Interviewer: The target is a WYL domain-containing protein from Bacillales: MSPVNIEKYVGRKAEIIYQDSKGNFTKRRVSVYSVRDGQVRVLDWGKKSFRTLKEERILSALPFVGRTG

The starting antibody Fv is: VH: QVHLVQSGSELKKPGASVKVSCKASGYIFTDVPMKWVRQAPGQGLEWMGWIYPKTGDPAYAQGFTGRFVFSLDTSVDTAFLEISSLKTEDTGIYYCATDDDPDYDDDDDYANYLRVWGRGTLVTVSS VL: QSVLTQPPSASGTPGQSVNISCSGSSSNIGSNYVYWYQQLPGTAPKLLIYRTSSRPSGVPDRFSGSKSDTSASLAISGLRSEDEADYYCATNGNIDGSILFGGGTKLTVL

Predicted structure:
Amino acid sequence: MSPVNIEKYVGRKAEIIYQDSKGNFTKRRVSVYSVRDGQVRVLDWGKKSFRTLKEERILSALPFVGRTG
Amino acid sequence: QVHLVQSGSELKKPGASVKVSCKASGYIFTDVPMKWVRQAPGQGLEWMGWIYPKTGDPAYAQGFTGRFVFSLDTSVDTAFLEISSLKTEDTGIYYCATDDDPDYDDDDDYANYLRVWGRGTLVTVSS
Amino acid sequence: QSVLTQPPSASGTPGQSVNISCSGSSSNIGSNYVYWYQQLPGTAPKLLIYRTSSRPSGVPDRFSGSKSDTSASLAISGLRSEDEADYYCATNGNIDGSILFGGGTKLTVL
């Protein structure tokens, strides 16, 4: 179940709660670039790197306003 | 198989403009960023920035925020680098590169590396 | 001057081992994976090591990477003449998907 519509954030920034493959919950600030076949491509602000996340593991998303580089 | 095919060498005079191309194949062009790297003659690799095809968002390294423009034509899976008001110090090889993001990666340390490179486009700016 | 410092040159004879160092800081190498690129004469760079110590398919296991604290090292064992190339370390930069390159090391195999 994915109650979060992350696709609406494509081209935008979000603060998400994400469950990693080890089951840990993390809060991440991301710029969202694409959503395809359950894969969400983001720029992770903490890591300053591109990531591919599983849409099903995004537990919440809120708008976030921040700087881009 | 992922390929990046870059346009041929350019010889230009100072003040002119150049537009080099990078045609991608073998992956979904809109899903991953296209990245650009410069190498001046006899010098090391210099990060220029990236453009994300899905959104059209570019990001430029310091020093590349003026005369350098990244652009795209997603109908033919091609990225472009335009350099205006060319200077002799713009002489160098310009590479496009991407990681072709082969699959899902849930690792927090998944990073920005350059797995696939074009062969480079030599731009020579000479009086 | 690169933020990541590499020796400008290194040399060895066939069969020997060499290490190429890459010194950075806590904000770059200390916090991120390190990548290595090999650039053979007249060619585009090629990914040699990713995630500090992993090899892409097709890269021989005589190439190995490691890091400790704020420094990284590329080790090449069993040197061959075809290893003569420029080697660049890299890591995540300070902004939005950027890459920070070392200045490069020219390896000569004598």
């Amino acid at each position: 179940m994915s109650p979060v519509n992350i696709e609406k954030y494509v081209g935008r920034k979000a603060e998400i709660i994400y469950q990693d493959s080890k089951g840990n919950f993390t809060k991440r600030r991301v710029s969202v670039y694409s959503v395809r076949d359950g894969q969400v491509r983001v720029l992770d602000w903490g890591k300053k790197s591109f990531r591919t996340l599983k849409e099903e593991r995004i537990l919440s998303a809120l708008p976030f306003v921040g700087r881009t580089g | 198989q992922v390929h990046l095919v870059q346009s041929g060498s350019e010889l230009k005079k100072p003040g002119a403009s150049v537009k080099v191309s990078c045609k991608a194949s073998g992956y979904i062009f809109t899903d991953v960023p296209m990245k650009w790297v410069r190498q001046a003659p006899g010098q090391g690799l210099e990060w220029m920035g990236w453009i994300y095809p899905k959104t059209g968002d570019p990001a430029y390294a310091q020093g590349f925020t003026g005369r350098f423009v990244f652009s795209l034509d997603t109908s033919v899976d091609t990225a472009f680098l335009e350099i205006s008001s060319l200077k002799t110090e713009d002489t160098g090889i310009y590479y496009c590169a991407t990681d072709d993001d082969p699959d899902y990666d849930d690792d927090d340390d998944y990073a920005n590396y350059l797995r696939v490179w074009g062969r480079g486009t030599l731009v020579t700016v000479s009086s | 001057q690169s933020v990541l410092t590499q020796p400008p040159s290194a040399s060895g004879t066939p069969g020997q081992s060499v290490n190429i160092s890459c010194s950075g800081s806590s904000s770059n190498i200390g916090s991120n994976y390190v990548y290595w690129y090999q650039q053979l004469p007249g060619t585009a760079p090629k990914l040699l090591i990713y995630r500090t110590s992993s090899r892409p398919s097709g890269v021989p296991d005589r190439f190995s990477g490691s890091k400790s604290d704020t420094s990284a090292s590329l080790a090449i064992s069993g040197l061959r003449s075809e290893d003569e190339a420029d080697y660049y370390c890299a890591t995540n930069g300070n902004i939005d998907g950027s890459i920070l390159f070392g200045g490069g090391t020219k390896l000569t195999v004598l």

Designer: All structures and mutation effects here are computed predictions, not measurements.

Interviewer: Numbering each chain sequentially, take heavy-chain T55L, D108W and N112M with light-chain N94W. The old residues respectively touch target Y33, hydrogen-bond through the backbone to R51, contact S49 and F50, and graze K48. Does this variant hold on as well as before?

Designer: No, it is predicted to hold on far less well. No reliable pose emerges, so no single mutation can be blamed. The starting design remains the template.

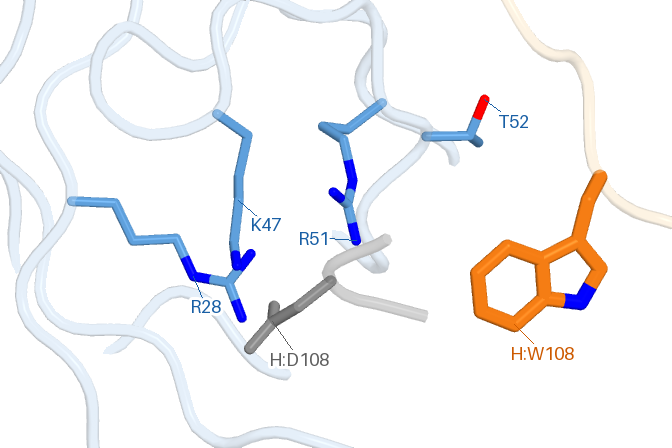
Heavy-chain D108W is overlaid on the earlier pose, with the old side chain gray, the new one orange, and target R28, K47, R51 and T52 blue. Only one of the repeated predictions is pictured each time, with dashes for its possible hydrogen bonds; only those that persist from model to model count as bonds in the text.

Interviewer: Heavy-chain D105 grazes target T52. Will D105E let the binder engage more strongly?

Designer: No, about as strongly in the prediction. The longer side chain keeps the charge but finds no steady partner, so the template stays.

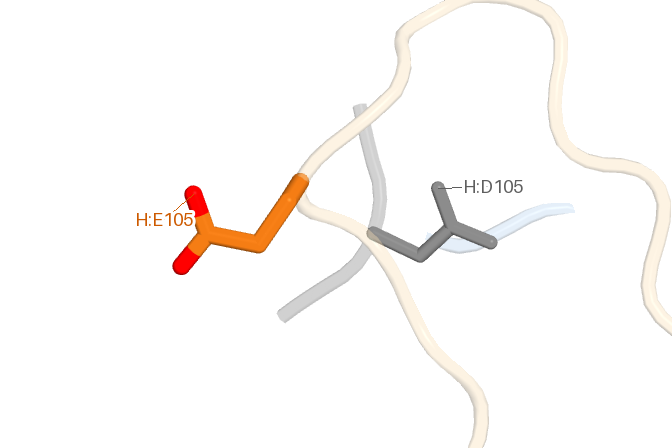
Heavy-chain D105E is shown with no target residue close enough to draw.

Interviewer: Light-chain D96, in CDR-L3, rests against target L43. How would binding shift with D96F?

Designer: It is predicted to weaken, so D96 stays. The pose becomes uncertain, though the rigid ring may simply fit poorly there.

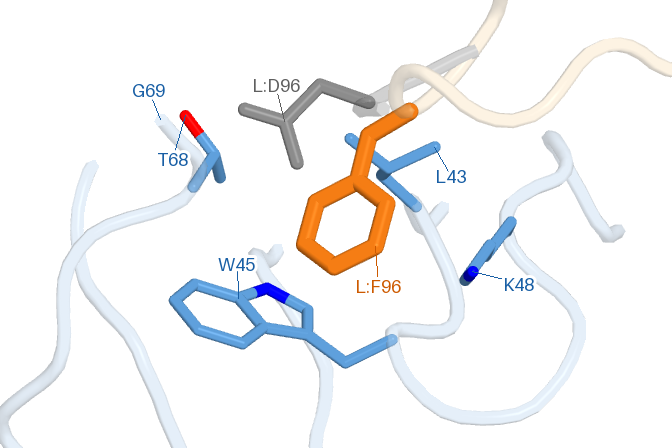
Light-chain D96F is shown with target L43, W45 and K48.

Interviewer: In CDR-H3, the backbone of heavy-chain D108 hydrogen-bonds to target R51. Would D108Q bind better or worse than the template?

Designer: Better, by prediction, and it becomes the template. Q108 makes a backbone-to-backbone hydrogen bond with target T52, while heavy-chain D107 gains a salt bridge to target R28. Removing one charge from a run of aspartates may let the loop settle differently.

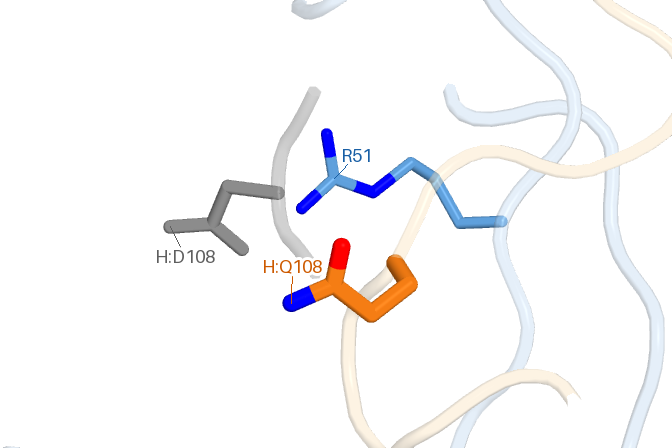
Heavy-chain D108Q is shown with target R51.

Interviewer: Heavy-chain D57, in CDR-H2, lies against target Y33. Is D57V tolerated without loss of affinity?

Designer: No, predicted affinity falls sharply, and D57 is kept. Without a dependable pose the reason is tentative, but valine cannot accept a hydrogen bond from a tyrosine hydroxyl as aspartate can.

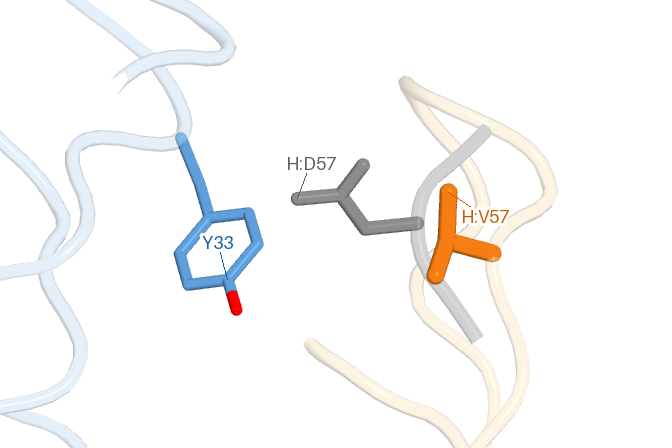
Heavy-chain D57V is shown with target Y33.

Interviewer: Light-chain I95 only brushes target K48. Is I95S likely to reinforce the interaction?

Designer: No, the modelled interaction is left about as it is. Serine brushes the same lysine, suggesting that this side chain matters little. The template is unchanged.

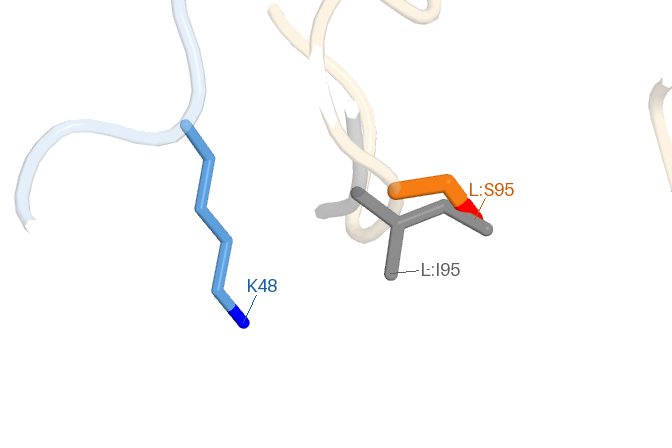
Light-chain I95S is shown with target K48.

Interviewer: Consider heavy-chain P33A, D57G and Q108M with light-chain D96G. The old residues respectively touch target F50, touch Y33, bond to the T52 backbone, and skim L43 and K48. Does this variant hold on as well?

Designer: No, its predicted hold is far weaker, and it is dropped. Heavy-chain A33 still meets target F50, but G57 leaves target Y33, and M108 trades target T52 for T26 and K47. The salt bridge to target R28 also goes. Several of these losses could contribute.

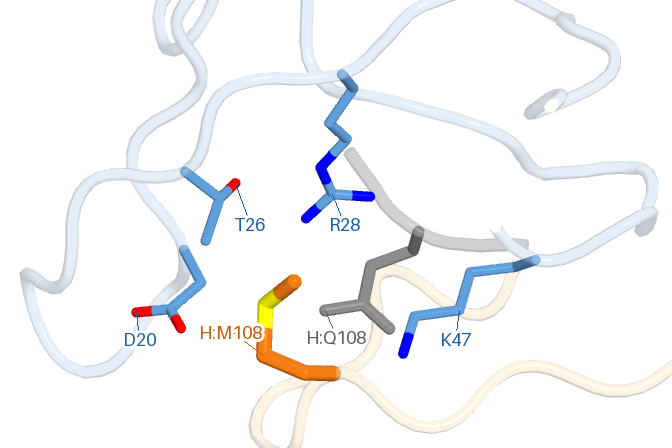
Heavy-chain Q108M is shown with target D20, T26, R28 and K47.

Interviewer: Heavy-chain Y110 sits against target R41, F50 and R51, with a backbone bond to F50. Will Y110R engage more strongly?

Designer: No, less strongly according to the prediction, so Y110 stays. Arginine lies against target K47 instead, and heavy-chain D107 loses its salt bridge. A positive side chain may be unwelcome on this basic surface.

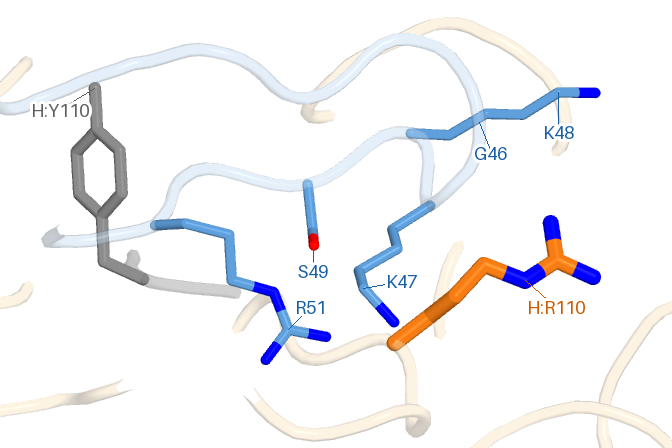
Heavy-chain Y110R is shown with target K47, K48, S49 and R51.

Interviewer: How would binding shift if heavy-chain Y110L replaced that same tyrosine?

Designer: It is expected to weaken, leaving the template as it is. Leucine makes no lasting target contact, so hydrophobicity alone seems insufficient here.

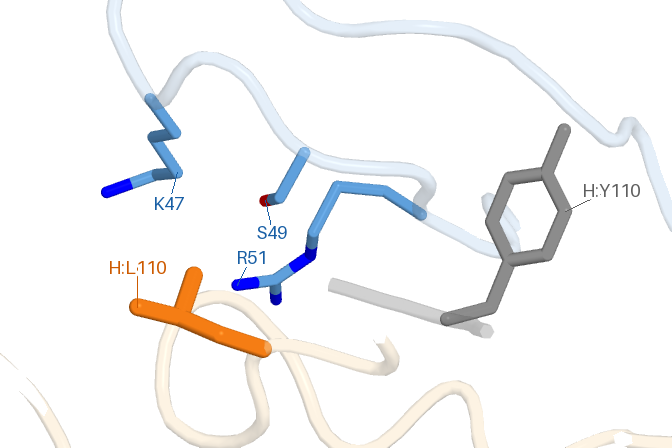
Heavy-chain Y110L is shown with target K47, S49 and R51.

Interviewer: Heavy-chain D109 hydrogen-bonds to target S49 and forms a salt bridge with R51. Would D109N bind better or worse?

Designer: Worse, as computed, so D109 stays. Asparagine still touches target R51 but loses both polar interactions. Since its shape is so similar, the missing charge is the likely cause.

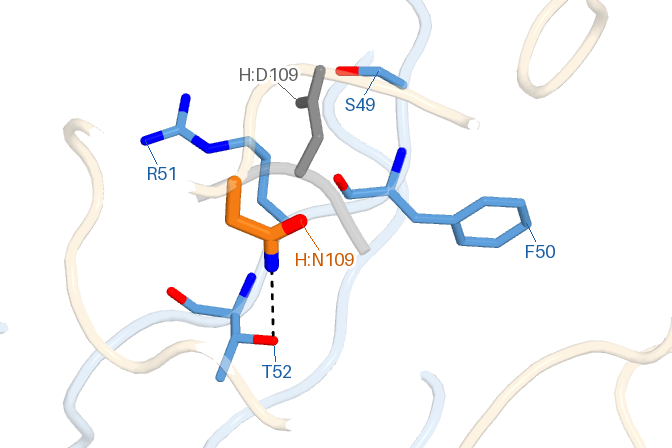
Heavy-chain D109N is shown with target S49, F50, R51 and T52.

Interviewer: Heavy-chain Y52, in CDR-H2, contacts target Y33 and F50. Is Y52V tolerated without loss of affinity?

Designer: No, much of the predicted affinity is lost, and the template stands. Valine keeps only target Y33. Heavy-chain W50 and D57 lose their packing against that tyrosine, and heavy-chain Y110 no longer packs against target F50. A short, branched side chain may support its neighbours poorly.

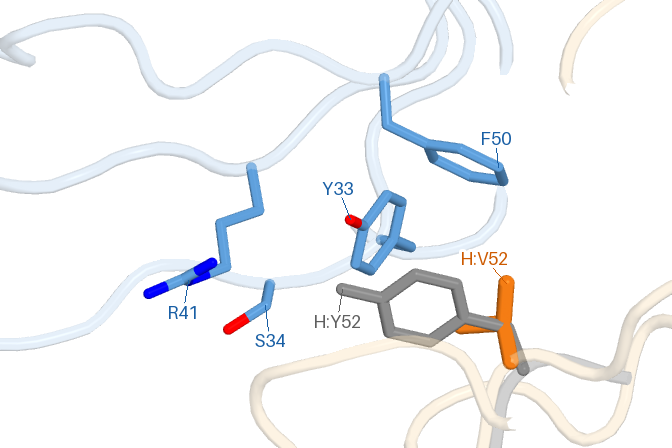
Heavy-chain Y52V is shown with target Y33, S34, R41 and F50.

Interviewer: Consider heavy-chain V32Y and P58T with light-chain I95S and D96L. V32 grazes target R41, P58 has no steady contact, I95 brushes target K48, and D96 skims target L43 and K48. Is the interaction likely to be reinforced?

Designer: Yes, it is predicted to be, and all four enter the template. Heavy-chain Y32 lies against target R41 and hydrogen-bonds to it, while light-chain L96 nestles against target L43, W45 and K48. Leucine may fit this largely nonpolar patch better than phenylalanine. Heavy-chain T58 and light-chain S95 add no contacts, and I95S alone changes little. Y32 and L96 are therefore plausible contributors, but neither is isolated.

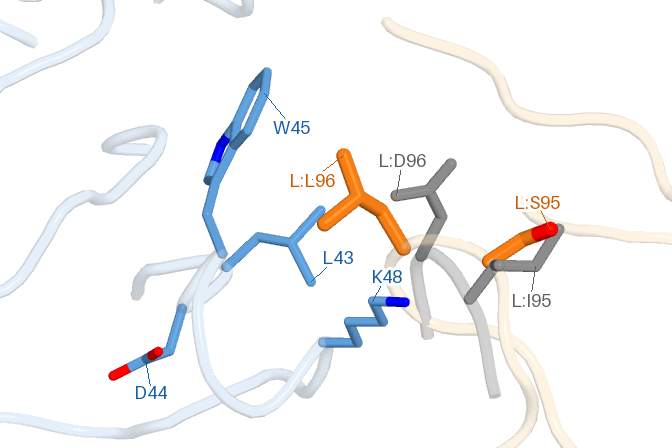
Light-chain D96L and I95S are shown with target L43, D44, W45 and K48.

Interviewer: Heavy-chain Y52 still touches target Y33 and F50. Does the Y52Q variant hold on as well as before?

Designer: Yes, and even better in the prediction, making it the template. Glutamine keeps only target Y33, and heavy-chain D57 stops packing there. However, heavy-chain K54 now meets that tyrosine and bonds to its backbone, and heavy-chain D31 shifts its packing from target R36 to S34. A ring is apparently unnecessary. Glutamine, longer and more flexible than valine, may accommodate its neighbours better, though the two mutations start from different templates.

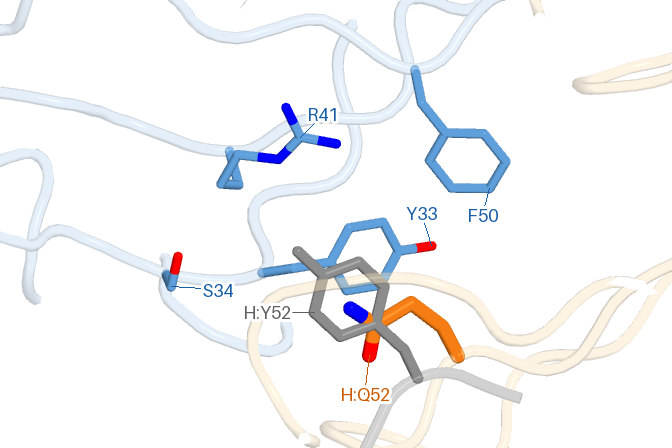
Heavy-chain Y52Q is shown with target Y33, S34, R41 and F50.

Interviewer: Heavy-chain Y110 now rests against target K47 and R51. Will Y110T engage more strongly?

Designer: No, predicted binding is about the same, so it is not adopted. Threonine keeps target K47, and heavy-chain Y32 picks up its hydrogen bond to target R41 again. Position 110 may matter less now that it no longer touches target F50, or a small polar residue may suit it better than arginine or leucine.

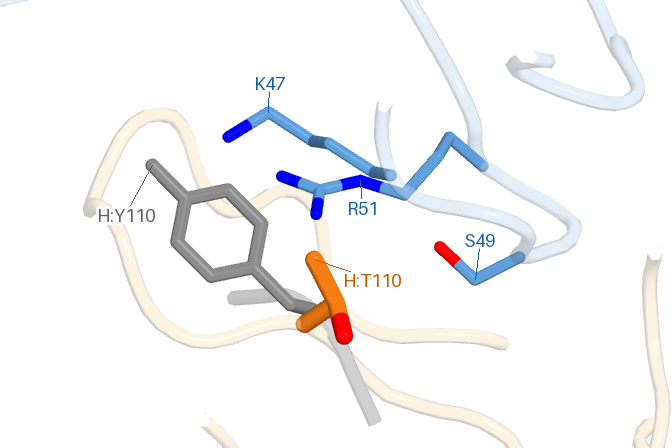
Heavy-chain Y110T is shown with target K47, S49 and R51.

Interviewer: Heavy-chain D103 only just reaches target T52. How would binding shift with D103E?

Designer: It is predicted to stay about the same, so D103 remains. Glutamate offers the same charge and the same glancing contact.

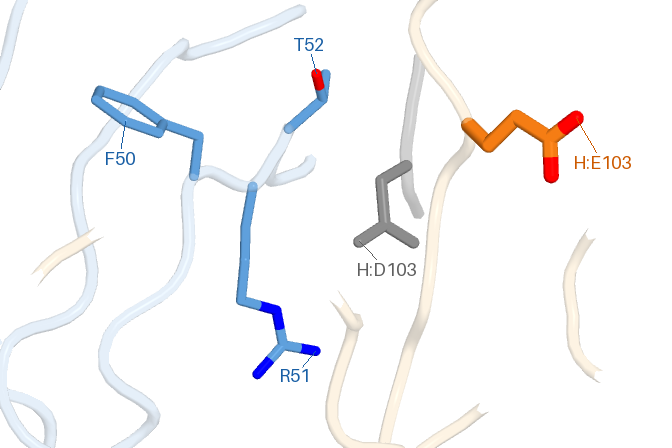
Heavy-chain D103E is shown with target F50, R51 and T52.

Interviewer: Which design is best overall?

Designer: The one carrying heavy-chain V32Y, Y52Q, P58T and D108Q with light-chain I95S and D96L. It is predicted to bind far better than the start, with a confidently modelled interface. Its sequence is: VH: QVHLVQSGSELKKPGASVKVSCKASGYIFTDYPMKWVRQAPGQGLEWMGWIQPKTGDTAYAQGFTGRFVFSLDTSVDTAFLEISSLKTEDTGIYYCATDDDPDYDDDQDYANYLRVWGRGTLVTVSS VL: QSVLTQPPSASGTPGQSVNISCSGSSSNIGSNYVYWYQQLPGTAPKLLIYRTSSRPSGVPDRFSGSKSDTSASLAISGLRSEDEADYYCATNGNSLGSILFGGGTKLTVL

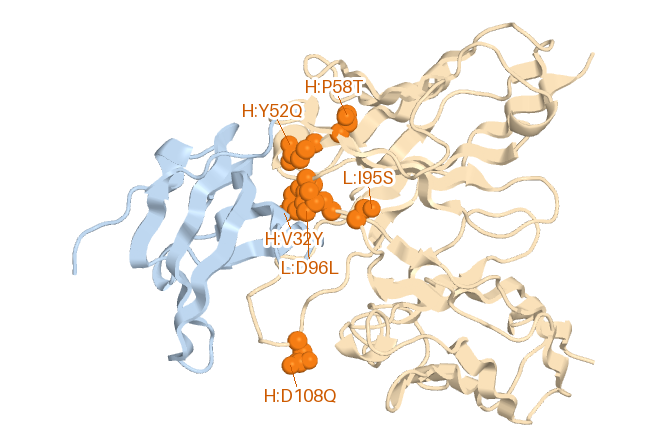
The final complex shows the target in pale blue and the binder in pale orange, with side chains that differ from the start as orange spheres.

Interviewer: What does this target want from a binder?

Designer: The predictions favor nonpolar packing surrounded by polar partners. Heavy-chain P33 and W50 cover target F50, and light-chain L96 meets target L43 and W45. Heavy-chain Y32 lies against target R41, although its benefit cannot be separated from that of L96. Around target Y33, they favor polar side chains: heavy-chain Q52, K54 and D57, the last hydrogen-bonding to it in the final model.

For the target's basic residues, heavy-chain D31, D99 and D105 form salt bridges with R36, R41 and R51 respectively. More negative charge is not always preferred, since the predictions favor aspartate at heavy-chain 109 but neutral glutamine at 108. They disfavor valine at heavy-chain 52 or 57, arginine or leucine at heavy-chain 110, and phenylalanine at light-chain 96.